# Mutating a minibinder against a Komagataeibacter Rieske domain-containing protein

The target is a Rieske domain-containing protein from Komagataeibacter.

Target sequence: MQSMKQVPSGSRALCTLEAAREAPQRVLCDGRALVVWMVEEDRPGVIDDRCPHGNARLSAGYVLYGRIVCPLHMWTFGPDGCAQAPGGRTEAAGPAPRAYECWVSGGQVWARV

Starting binder: SRREREMEKLARQAAEKYKGYSMEEYMEKMSDMIEAFSDLLSDDEKTKLRDLFAKNFLKAKKR

Backbone model:
């Protein structure tokens, strides 16, 4: 349990900014797995760490220009959880991963989980 | 530039992860990745990224 004096109410520090800049980070929060990456230099993305198309972890994927790609079926996801199938096609893959309000503060990526 | 650095980072990461593949299997998978990001890439950037994938793969094979 983190101290209330150092953590804004309703928010969680997930990982360091430097870690998120290097590669997607998998973070467990209240039993939910989240993936954290950087959309822009100081703008993070946080969504559920599960590709809805299959059972892959998005955190095992790659990031280019703010989108994260699922390493199994090459679906890409933006910070809003919107999915795009390989080849630019829009196809239903199941419910989109949930997206979380997130921000950078004190060298860490925070989210309202 | 920042965009070029991001492409280079992706190419290094992919080359390392898939260095057990044949060149043919690897370049097929990288073509799928380029298509996955196609709405974010100019034609020039697609060409550059493809070249970076090949270049970094050959470097990773040497190690």
């Amino acid at each position: 349990m983190q101290s209330m004096k150092q953590v804004p109410s309703g928010s969680r520090a997930l990982c360091t900014l430097e870690a998120a800049r290097e590669a997607p980070q998998r973070v467990l929060c209240d039993g939910r797995a989240l993936v954290v990456w950087m959309v822009e230099e100081d703008r993070p993305g946080v969504i559920d760490d599960r590709c809805p198309h299959g059972n892959a972890r998005l955190s095992a994927g790659y990031v280019l220009y703010g989108r994260i790609v699922c390493p199994l079926h090459m679906w890409t996801f933006g910070p809003d959880g919107c999915a795009q199938a390989p080849g630019g096609r829009t196809e239903a893959a199941g419910p989109a991963p949930r997206a979380y309000e997130c921000w950078v503060s004190g060298g860490q990526v925070w989210a309202r989980v | 530039s920042r965009r070029e650095r991001e492409m280079e980072k992706l190419a290094r990461q992919a080359a390392e992860k898939y260095k057990g593949y044949s060149m043919e299997e690897y370049m097929e998978k990288m073509s799928d990745m380029i298509e996955a990001f196609s709405d974010l890439l100019s034609d020039d950037e697609k060409t550059k990224l493809r070249d970076l994938f090949a270049k970094n793969f050959l470097k990773a094979k040497k190690r």

Every structure and binding outcome here comes from computational prediction, and nothing has been measured.

## Candidate 1: Glu6 to Tyr, Ala14 to Phe, Glu35 to Gln

With tyrosine in place of the binder's Glu6, phenylalanine in place of Ala14 and glutamine in place of Glu35, predicted binding weakens sharply. In the starting design, Glu6 on helix 1 lies against target Tyr65 and hydrogen-bonds to its backbone, while the other two residues only graze the target. The variant has no reliable pose, and the blame can't be divided.

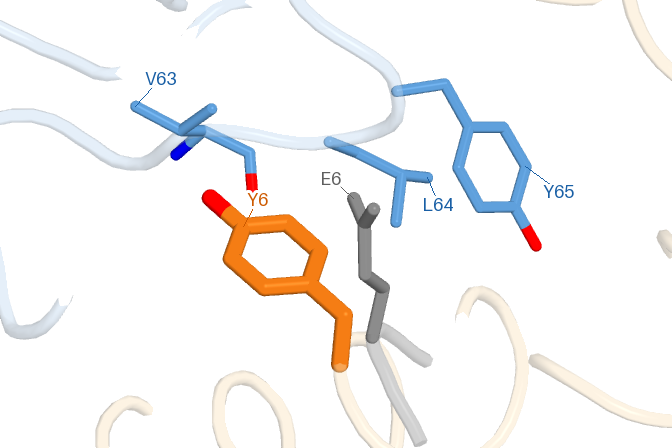
Tyrosine in place of Glu6, overlaid on the earlier pose, with the old side chain gray, the new one orange and target Val63, Leu64 and Tyr65 blue. Each close-up shows one of several predicted models, with close polar atoms joined by dashes; only those that persist from model to model count as bonds in the text.

## Candidate 2: Glu6 to Phe

With the running best, still the starting design, as the baseline, phenylalanine in place of Glu6 greatly lowers predicted affinity. No dependable complex emerges, but the result suggests that this position needs a polar side chain, since a phenyl ring can't replace a hydrogen bond to the target's backbone.

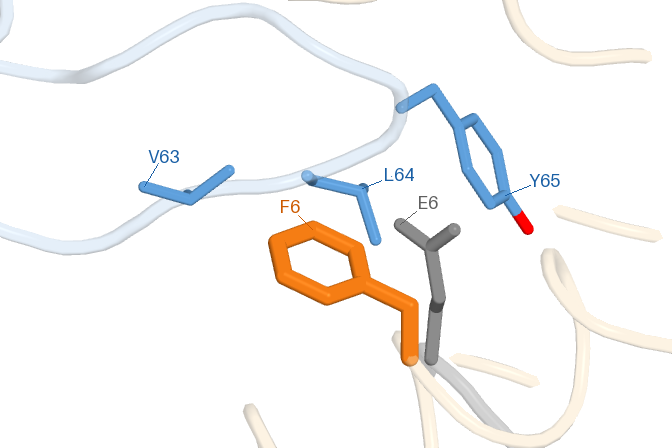
Phenylalanine in place of Glu6, overlaid on the earlier pose beside target Val63, Leu64 and Tyr65.

## Candidate 3: Leu10 to Phe

For the variant with phenylalanine in place of Leu10, computed affinity declines. Leu10, on helix 1, makes hydrophobic contact with target Tyr62 and Leu64. Phenylalanine keeps that chemistry, so the trouble may be its fit among the current binder neighbors, though the pose is too uncertain to tell.

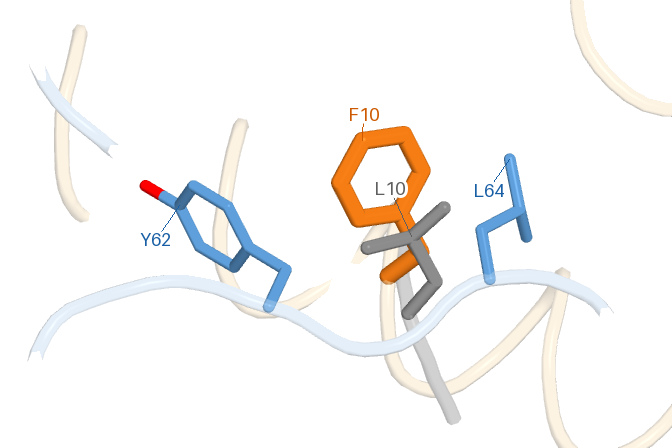
Phenylalanine in place of Leu10, with target Tyr62 and Leu64.

## Candidate 4: Arg2 to Glu, Asp32 to Ser

Against the running best, glutamate in place of Arg2 plus serine in place of Asp32 is predicted to lose heavily on binding. Arg2, at the start of helix 1, forms a salt bridge with target Glu41, whereas Asp32 only brushes target Met74. Charge repulsion is a plausible cause, but neither mutation is isolated and the new contacts are unresolved.

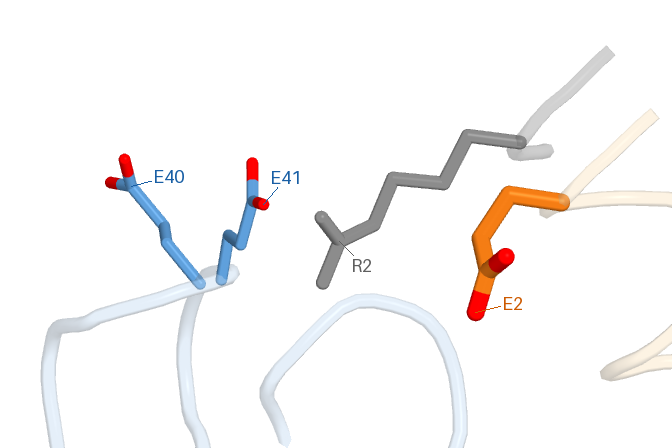
Glutamate in place of Arg2, with target Glu40 and Glu41.

## Candidate 5: Gln13 to Ile

With isoleucine in place of Gln13, modelled binding weakens greatly. Gln13, on helix 1, rests against target Tyr62, and the mutant can't be placed with confidence. A branched, nonpolar side chain probably lacks the reach and hydrogen-bonding ability that suit this spot.

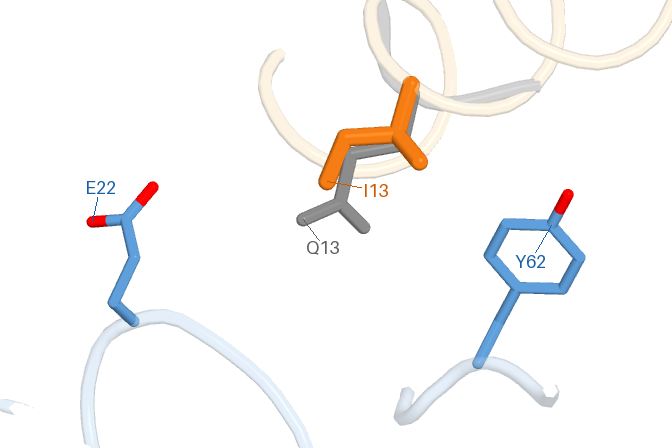
Isoleucine in place of Gln13, overlaid on the earlier pose beside target Glu22 and Tyr62.

## Candidate 6: Leu10 to Met, Ala36 to Arg

Relative to the running best, methionine in place of Leu10 with arginine in place of Ala36 lowers expected affinity. Ala36, on helix 2, sits against target Met74, where a long, charged side chain may not fit. With no trustworthy pose, disturbed packing at binder position 10 is also possible.

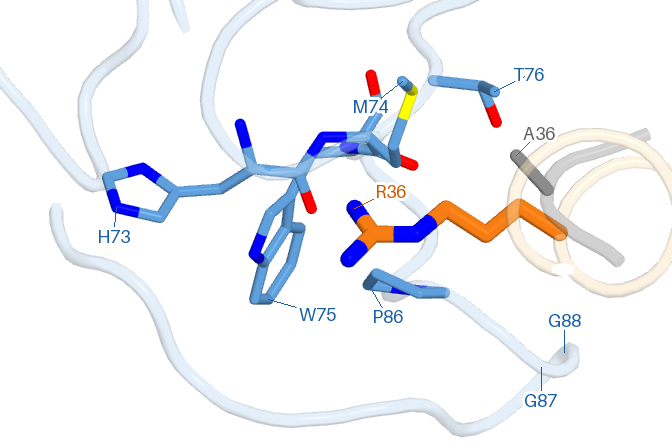
Arginine in place of Ala36, overlaid on the earlier pose near target His73 to Thr76 and Pro86 to Gly88.

## Candidate 7: Glu6 to Gln, Met7 to Tyr, Leu41 to Ile

For the variant with glutamine in place of Glu6, tyrosine in place of Met7 and isoleucine in place of Leu41, predicted affinity declines. All three original residues meet target Tyr65, Leu41 from a loop and Met7 only lightly. Changing them together may spoil the fit around that ring, although the new arrangement is uncertain.

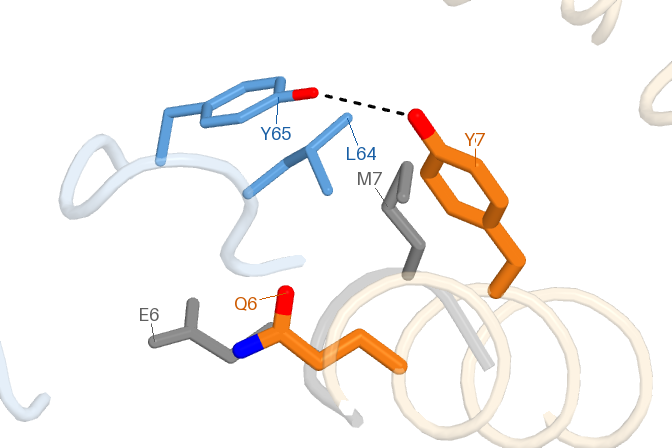
Glutamine in place of Glu6 and tyrosine in place of Met7, with target Leu64 and Tyr65.

## Candidate 8: Ala14 to Lys, Lys17 to Arg, Leu40 to Phe

Against the running best, the combination of lysine in place of Ala14, arginine in place of Lys17 and phenylalanine in place of Leu40 is expected to lose badly. Lys17 hydrogen-bonds to the backbone of target Ala60, Ala14 skims target Tyr62, and Leu40 leans on target Tyr65 and Arg67. Each replacement is larger, so crowding is conceivable, but there is no firm pose to check.

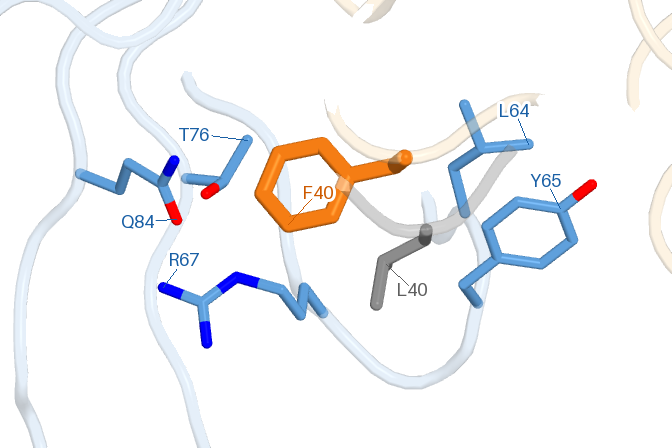
Phenylalanine in place of Leu40, with target Leu64, Tyr65, Arg67, Thr76 and Gln84.

## Candidate 9: Leu10 to Phe, Lys17 to Arg, Ser38 to Glu

With phenylalanine in place of Leu10, arginine in place of Lys17 and glutamate in place of Ser38, computed binding weakens. Leu10 and Lys17 both touch target Tyr62, while Ser38 has no consistent partner on the target. The pose is again unsettled, and the added mutations don't rescue the phenylalanine.

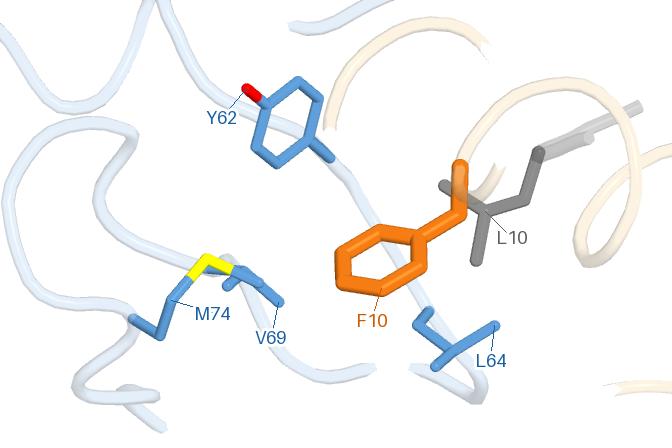
Phenylalanine in place of Leu10, with target Tyr62, Leu64, Val69 and Met74.

## Candidate 10: Met7 to Gln, Phe37 to Leu, Asp39 to Gly

With the running best as the baseline, glutamine in place of Met7, leucine in place of Phe37 and glycine in place of Asp39 together raise predicted affinity. Gln7 turns a glancing contact into a hydrogen bond with target Tyr65. On helix 2, Phe37 spans target Leu64, Arg67, Val69 and Thr76, of which Leu37 keeps only Val69. Gly39 gives up a faint contact with target Gln84.

Elsewhere, binder Ala36 gains a backbone-to-backbone hydrogen bond with target Gly87, and binder Glu45 bonds to target Tyr65. In exchange, binder Arg3 loses its backbone hydrogen bond to that tyrosine, binder Leu40 leaves it, and binder Lys29 leaves target Met74. The smaller leucine may let helix 2 settle differently, though the credit belongs to the set. All three mutations carry forward.

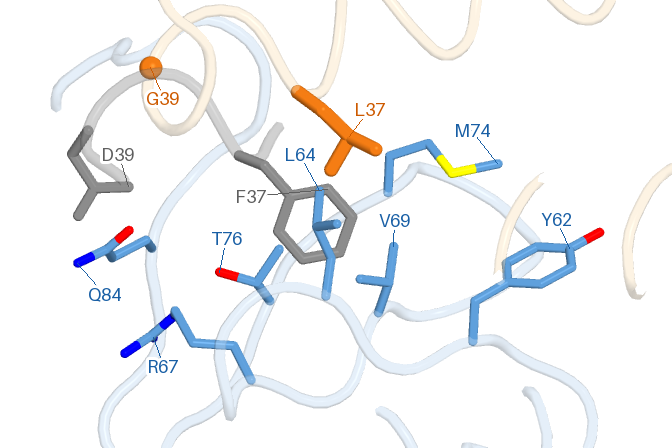
Leucine in place of Phe37 and glycine in place of Asp39, with target residues including Leu64, Val69 and Gln84.

## Candidate 11: Gln13 to Arg

For the variant with arginine in place of Gln13, modelled affinity improves. In the running best, Gln13 hydrogen-bonds to the backbone of target Glu22. Arginine stays against target Tyr62 but bonds to the backbones of target Ser59 and Gly61, probably helped by its length and its several hydrogen-bond donors. Binder Gln7 also settles against target Tyr65, while binder Lys9 loses its bond to target Glu22. Arg13 is kept.

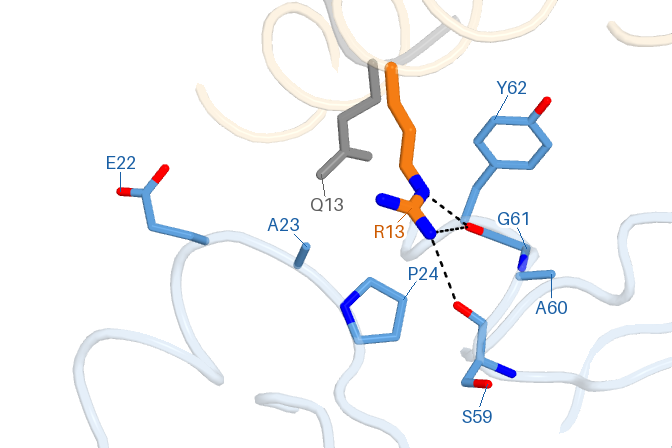
Arginine in place of Gln13, with target Glu22 to Pro24 and Ser59 to Tyr62.

## Candidate 12: Arg3 to Leu, Arg5 to Glu, Glu45 to Arg

Against the running best, a design with leucine in place of Arg3, glutamate in place of Arg5 and arginine in place of Glu45 is predicted to lose by a wide margin. Arg3 and Glu45, the latter on helix 3, both contact target Tyr65, and Arg5 lies near target Glu41. No convincing pose results. Losing the Glu45 hydrogen bond or bringing two acids together could each contribute.

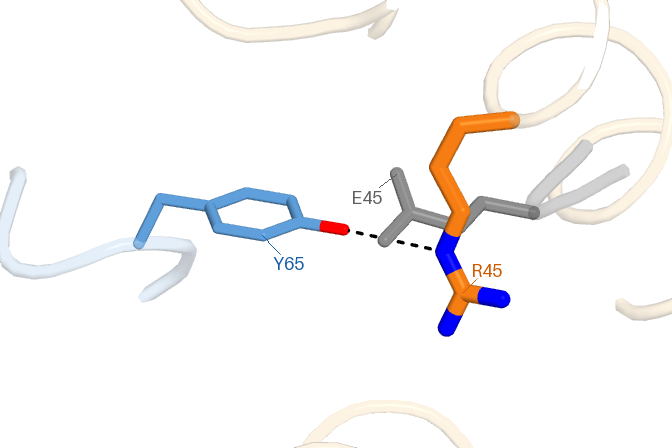
Arginine in place of Glu45, with target Tyr65.

## Candidate 13: Ala14 to Tyr, Met33 to Trp, Ala36 to Asn

With tyrosine in place of Ala14, tryptophan in place of Met33 and asparagine in place of Ala36, expected binding weakens severely. Met33, on helix 2, bridges target Tyr62 and Met74, Ala14 lies beside that same tyrosine, and Ala36 holds the backbone bond to target Gly87. Extra bulk may push the surfaces apart, but the variant's placement is unreliable.

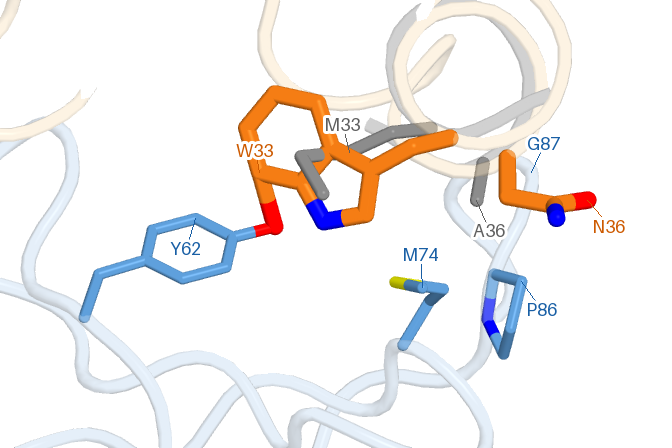
Tryptophan in place of Met33 and asparagine in place of Ala36, with target Tyr62, Met74, Pro86 and Gly87.

## Candidate 14: Leu10 to Phe, Phe53 to Met

Relative to the running best, phenylalanine in place of Leu10 with methionine in place of Phe53 raises computed affinity. Phe10 covers target Tyr62 and Leu64, as leucine does. Binder Leu37 picks up target Leu64 and Met74, while binder Leu40 loses that leucine.

Position 53, on helix 3, makes no lasting target contact before or after. Since Phe10 hurts in the starting design, its surroundings seem to matter: flexible Met53 may make room within the binder, or the mutations already adopted may accommodate the ring. Both changes carry forward.

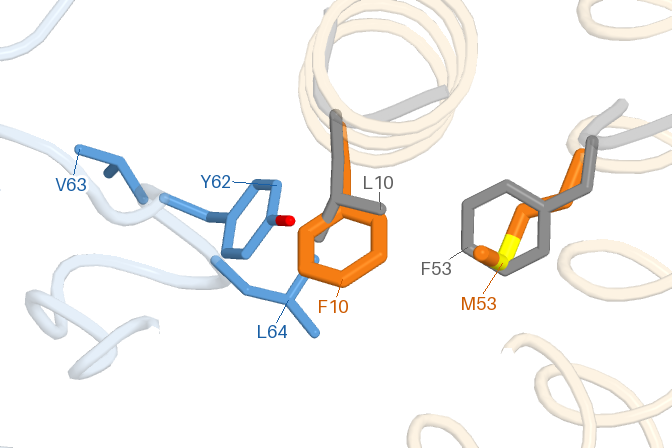
Phenylalanine in place of Leu10 and methionine in place of Phe53, with target Tyr62, Val63 and Leu64.

## Candidate 15: Leu37 to Phe

For the variant with phenylalanine back in place of Leu37, predicted affinity declines steeply. Either side chain touches target Leu64, Val69 and Met74. The losses appear elsewhere: binder Glu6 no longer rests on target Tyr65, binder Leu40 leaves target Arg67, and binder Arg13 drops its bond to target Ser59. A new salt bridge from binder Arg5 to target Glu41 doesn't compensate. The larger ring probably disturbs how the surrounding interface seats.

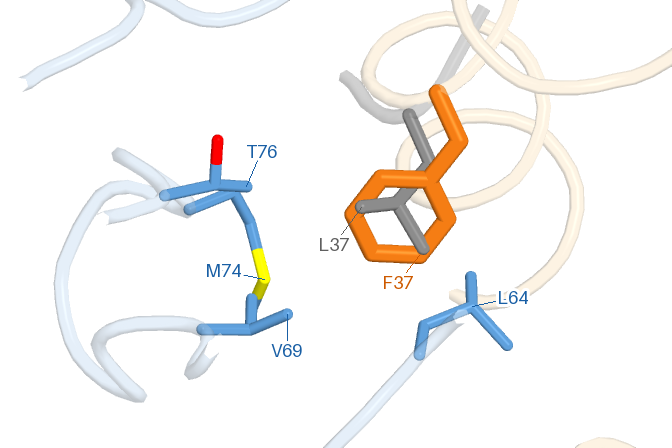
Phenylalanine in place of Leu37, with target Leu64, Val69, Met74 and Thr76.

## Candidate 16: Arg2 to Ala, Lys17 to Val, Glu35 to Tyr

Against the running best, the set of alanine in place of Arg2, valine in place of Lys17 and tyrosine in place of Glu35 is expected to lose on binding. Arg2 at this stage touches target Glu40 and hydrogen-bonds to the backbone of target Val39, and alanine does neither. Binder positions 17 and 35 are marginal before and after, making the missing arginine the likeliest cause, though an unproven one.

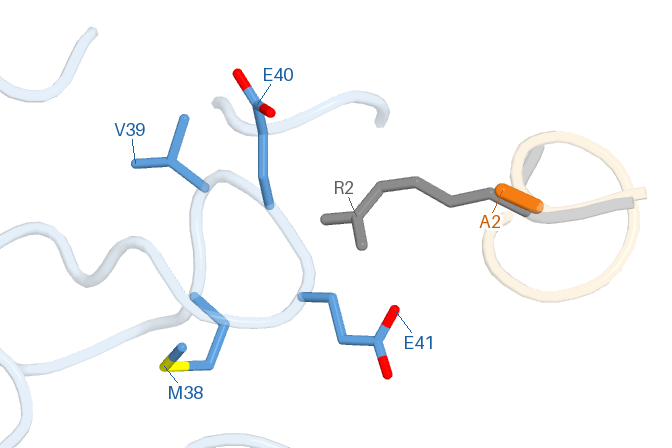
Alanine in place of Arg2, with target Met38 to Glu41.

## Candidate 17: Arg3 to Tyr, Ala36 to Ile, Leu37 to Ile

With tyrosine in place of Arg3 and isoleucine in place of both Ala36 and Leu37, modelled binding weakens drastically. Arg3 flanks target Tyr65, and the helix 2 pair nestles against target Met74. Adjacent beta-branched residues could strain the helix or obstruct its approach to target Gly87, but no credible pose confirms this.

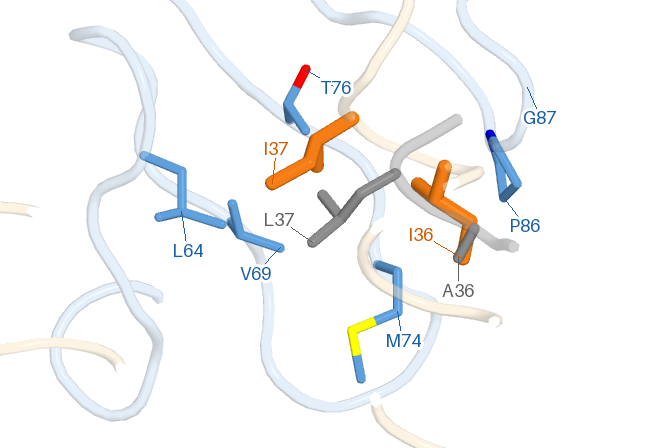
Isoleucine in place of Ala36 and Leu37, with target residues including Leu64, Val69, Met74 and Gly87.

## Candidate 18: Glu6 to Gln, Tyr18 to His, Met30 to Ala

With the running best as the baseline, glutamine in place of Glu6, histidine in place of Tyr18 and alanine in place of Met30 raise predicted affinity. Gln6 still lies against target Tyr65 and bonds to its backbone, though glutamate's bond to target Gly66 goes. His18 remains peripheral, and position 30 stays off the interface. Binder Lys17 gains contact with target Tyr62, while binder Arg2 and Leu37 lose target Glu40 and Leu64, respectively. These contacts don't clearly explain the gain. All three mutations are kept.

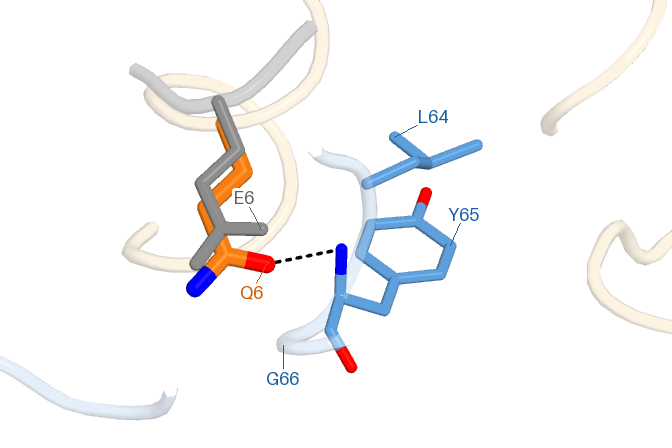
Glutamine in place of Glu6, with target Leu64, Tyr65 and Gly66.

## Candidate 19: Phe10 to Glu

For the variant with glutamate in place of Phe10, computed affinity declines sharply. Glutamate still touches target Tyr62 but leaves target Leu64 and bonds to the backbone of target Val63, and the binder shifts. Binder Gln6 and Gln7 lose their hydrogen bonds to target Tyr65. Gains such as a salt bridge from binder Lys9 to target Glu22 fall short, presumably because a charge is costly on this hydrophobic patch.

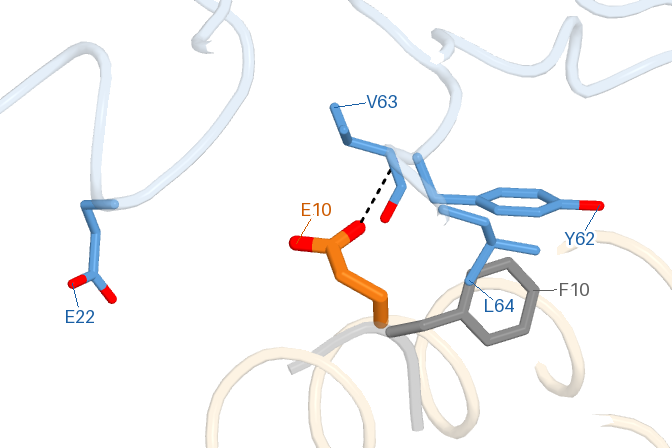
Glutamate in place of Phe10, with target Glu22, Tyr62, Val63 and Leu64.

## The final design and what the target wants

Candidate 18 is the overall best, with far better predicted binding than the start. It carries Gln6, Gln7, Phe10, Arg13, His18, Ala30, Leu37, Gly39 and Met53.

Final binder: SRRERQQEKFARRAAEKHKGYSMEEYMEKASDMIEALSGLLSDDEKTKLRDLMAKNFLKAKKR

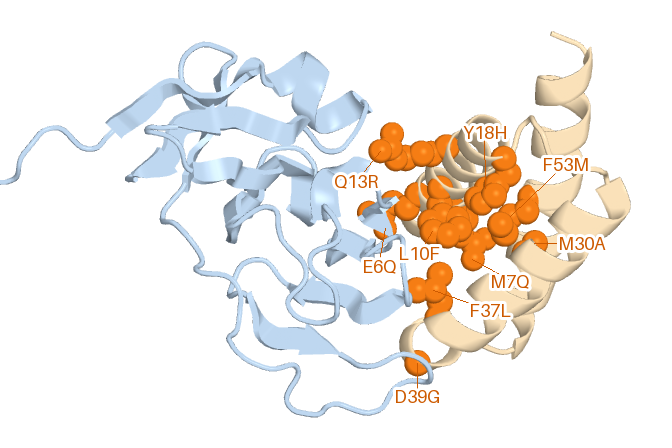
The final complex, with the target pale blue, the binder pale orange and side chains that differ from the start as orange spheres.

The predictions favor a hydrophobic center ringed by hydrogen bonds, many to the target's backbone. Binder Phe10, Met33 and Leu37 cover target Tyr62, Leu64, Val69 and Met74. Leucine beats phenylalanine at binder position 37, while Phe10 is favored only alongside Met53 and the previously adopted mutations.

Around that center, the favored binder holds target Tyr65 with polar Gln6, Gln7 and Glu45, reaches the backbone of target Ser59 to Gly61 with the long donors Arg13 and Lys17, and keeps Ala36 small beside target Gly87.

Single mutations in the binder argue against an aromatic ring at position 6, a negative charge at 10 and a branched hydrophobe at 13. More tentatively, the combined mutations argue against removing Arg2, reversing the charge of Glu45, or adding bulk at 14, 33 and 36.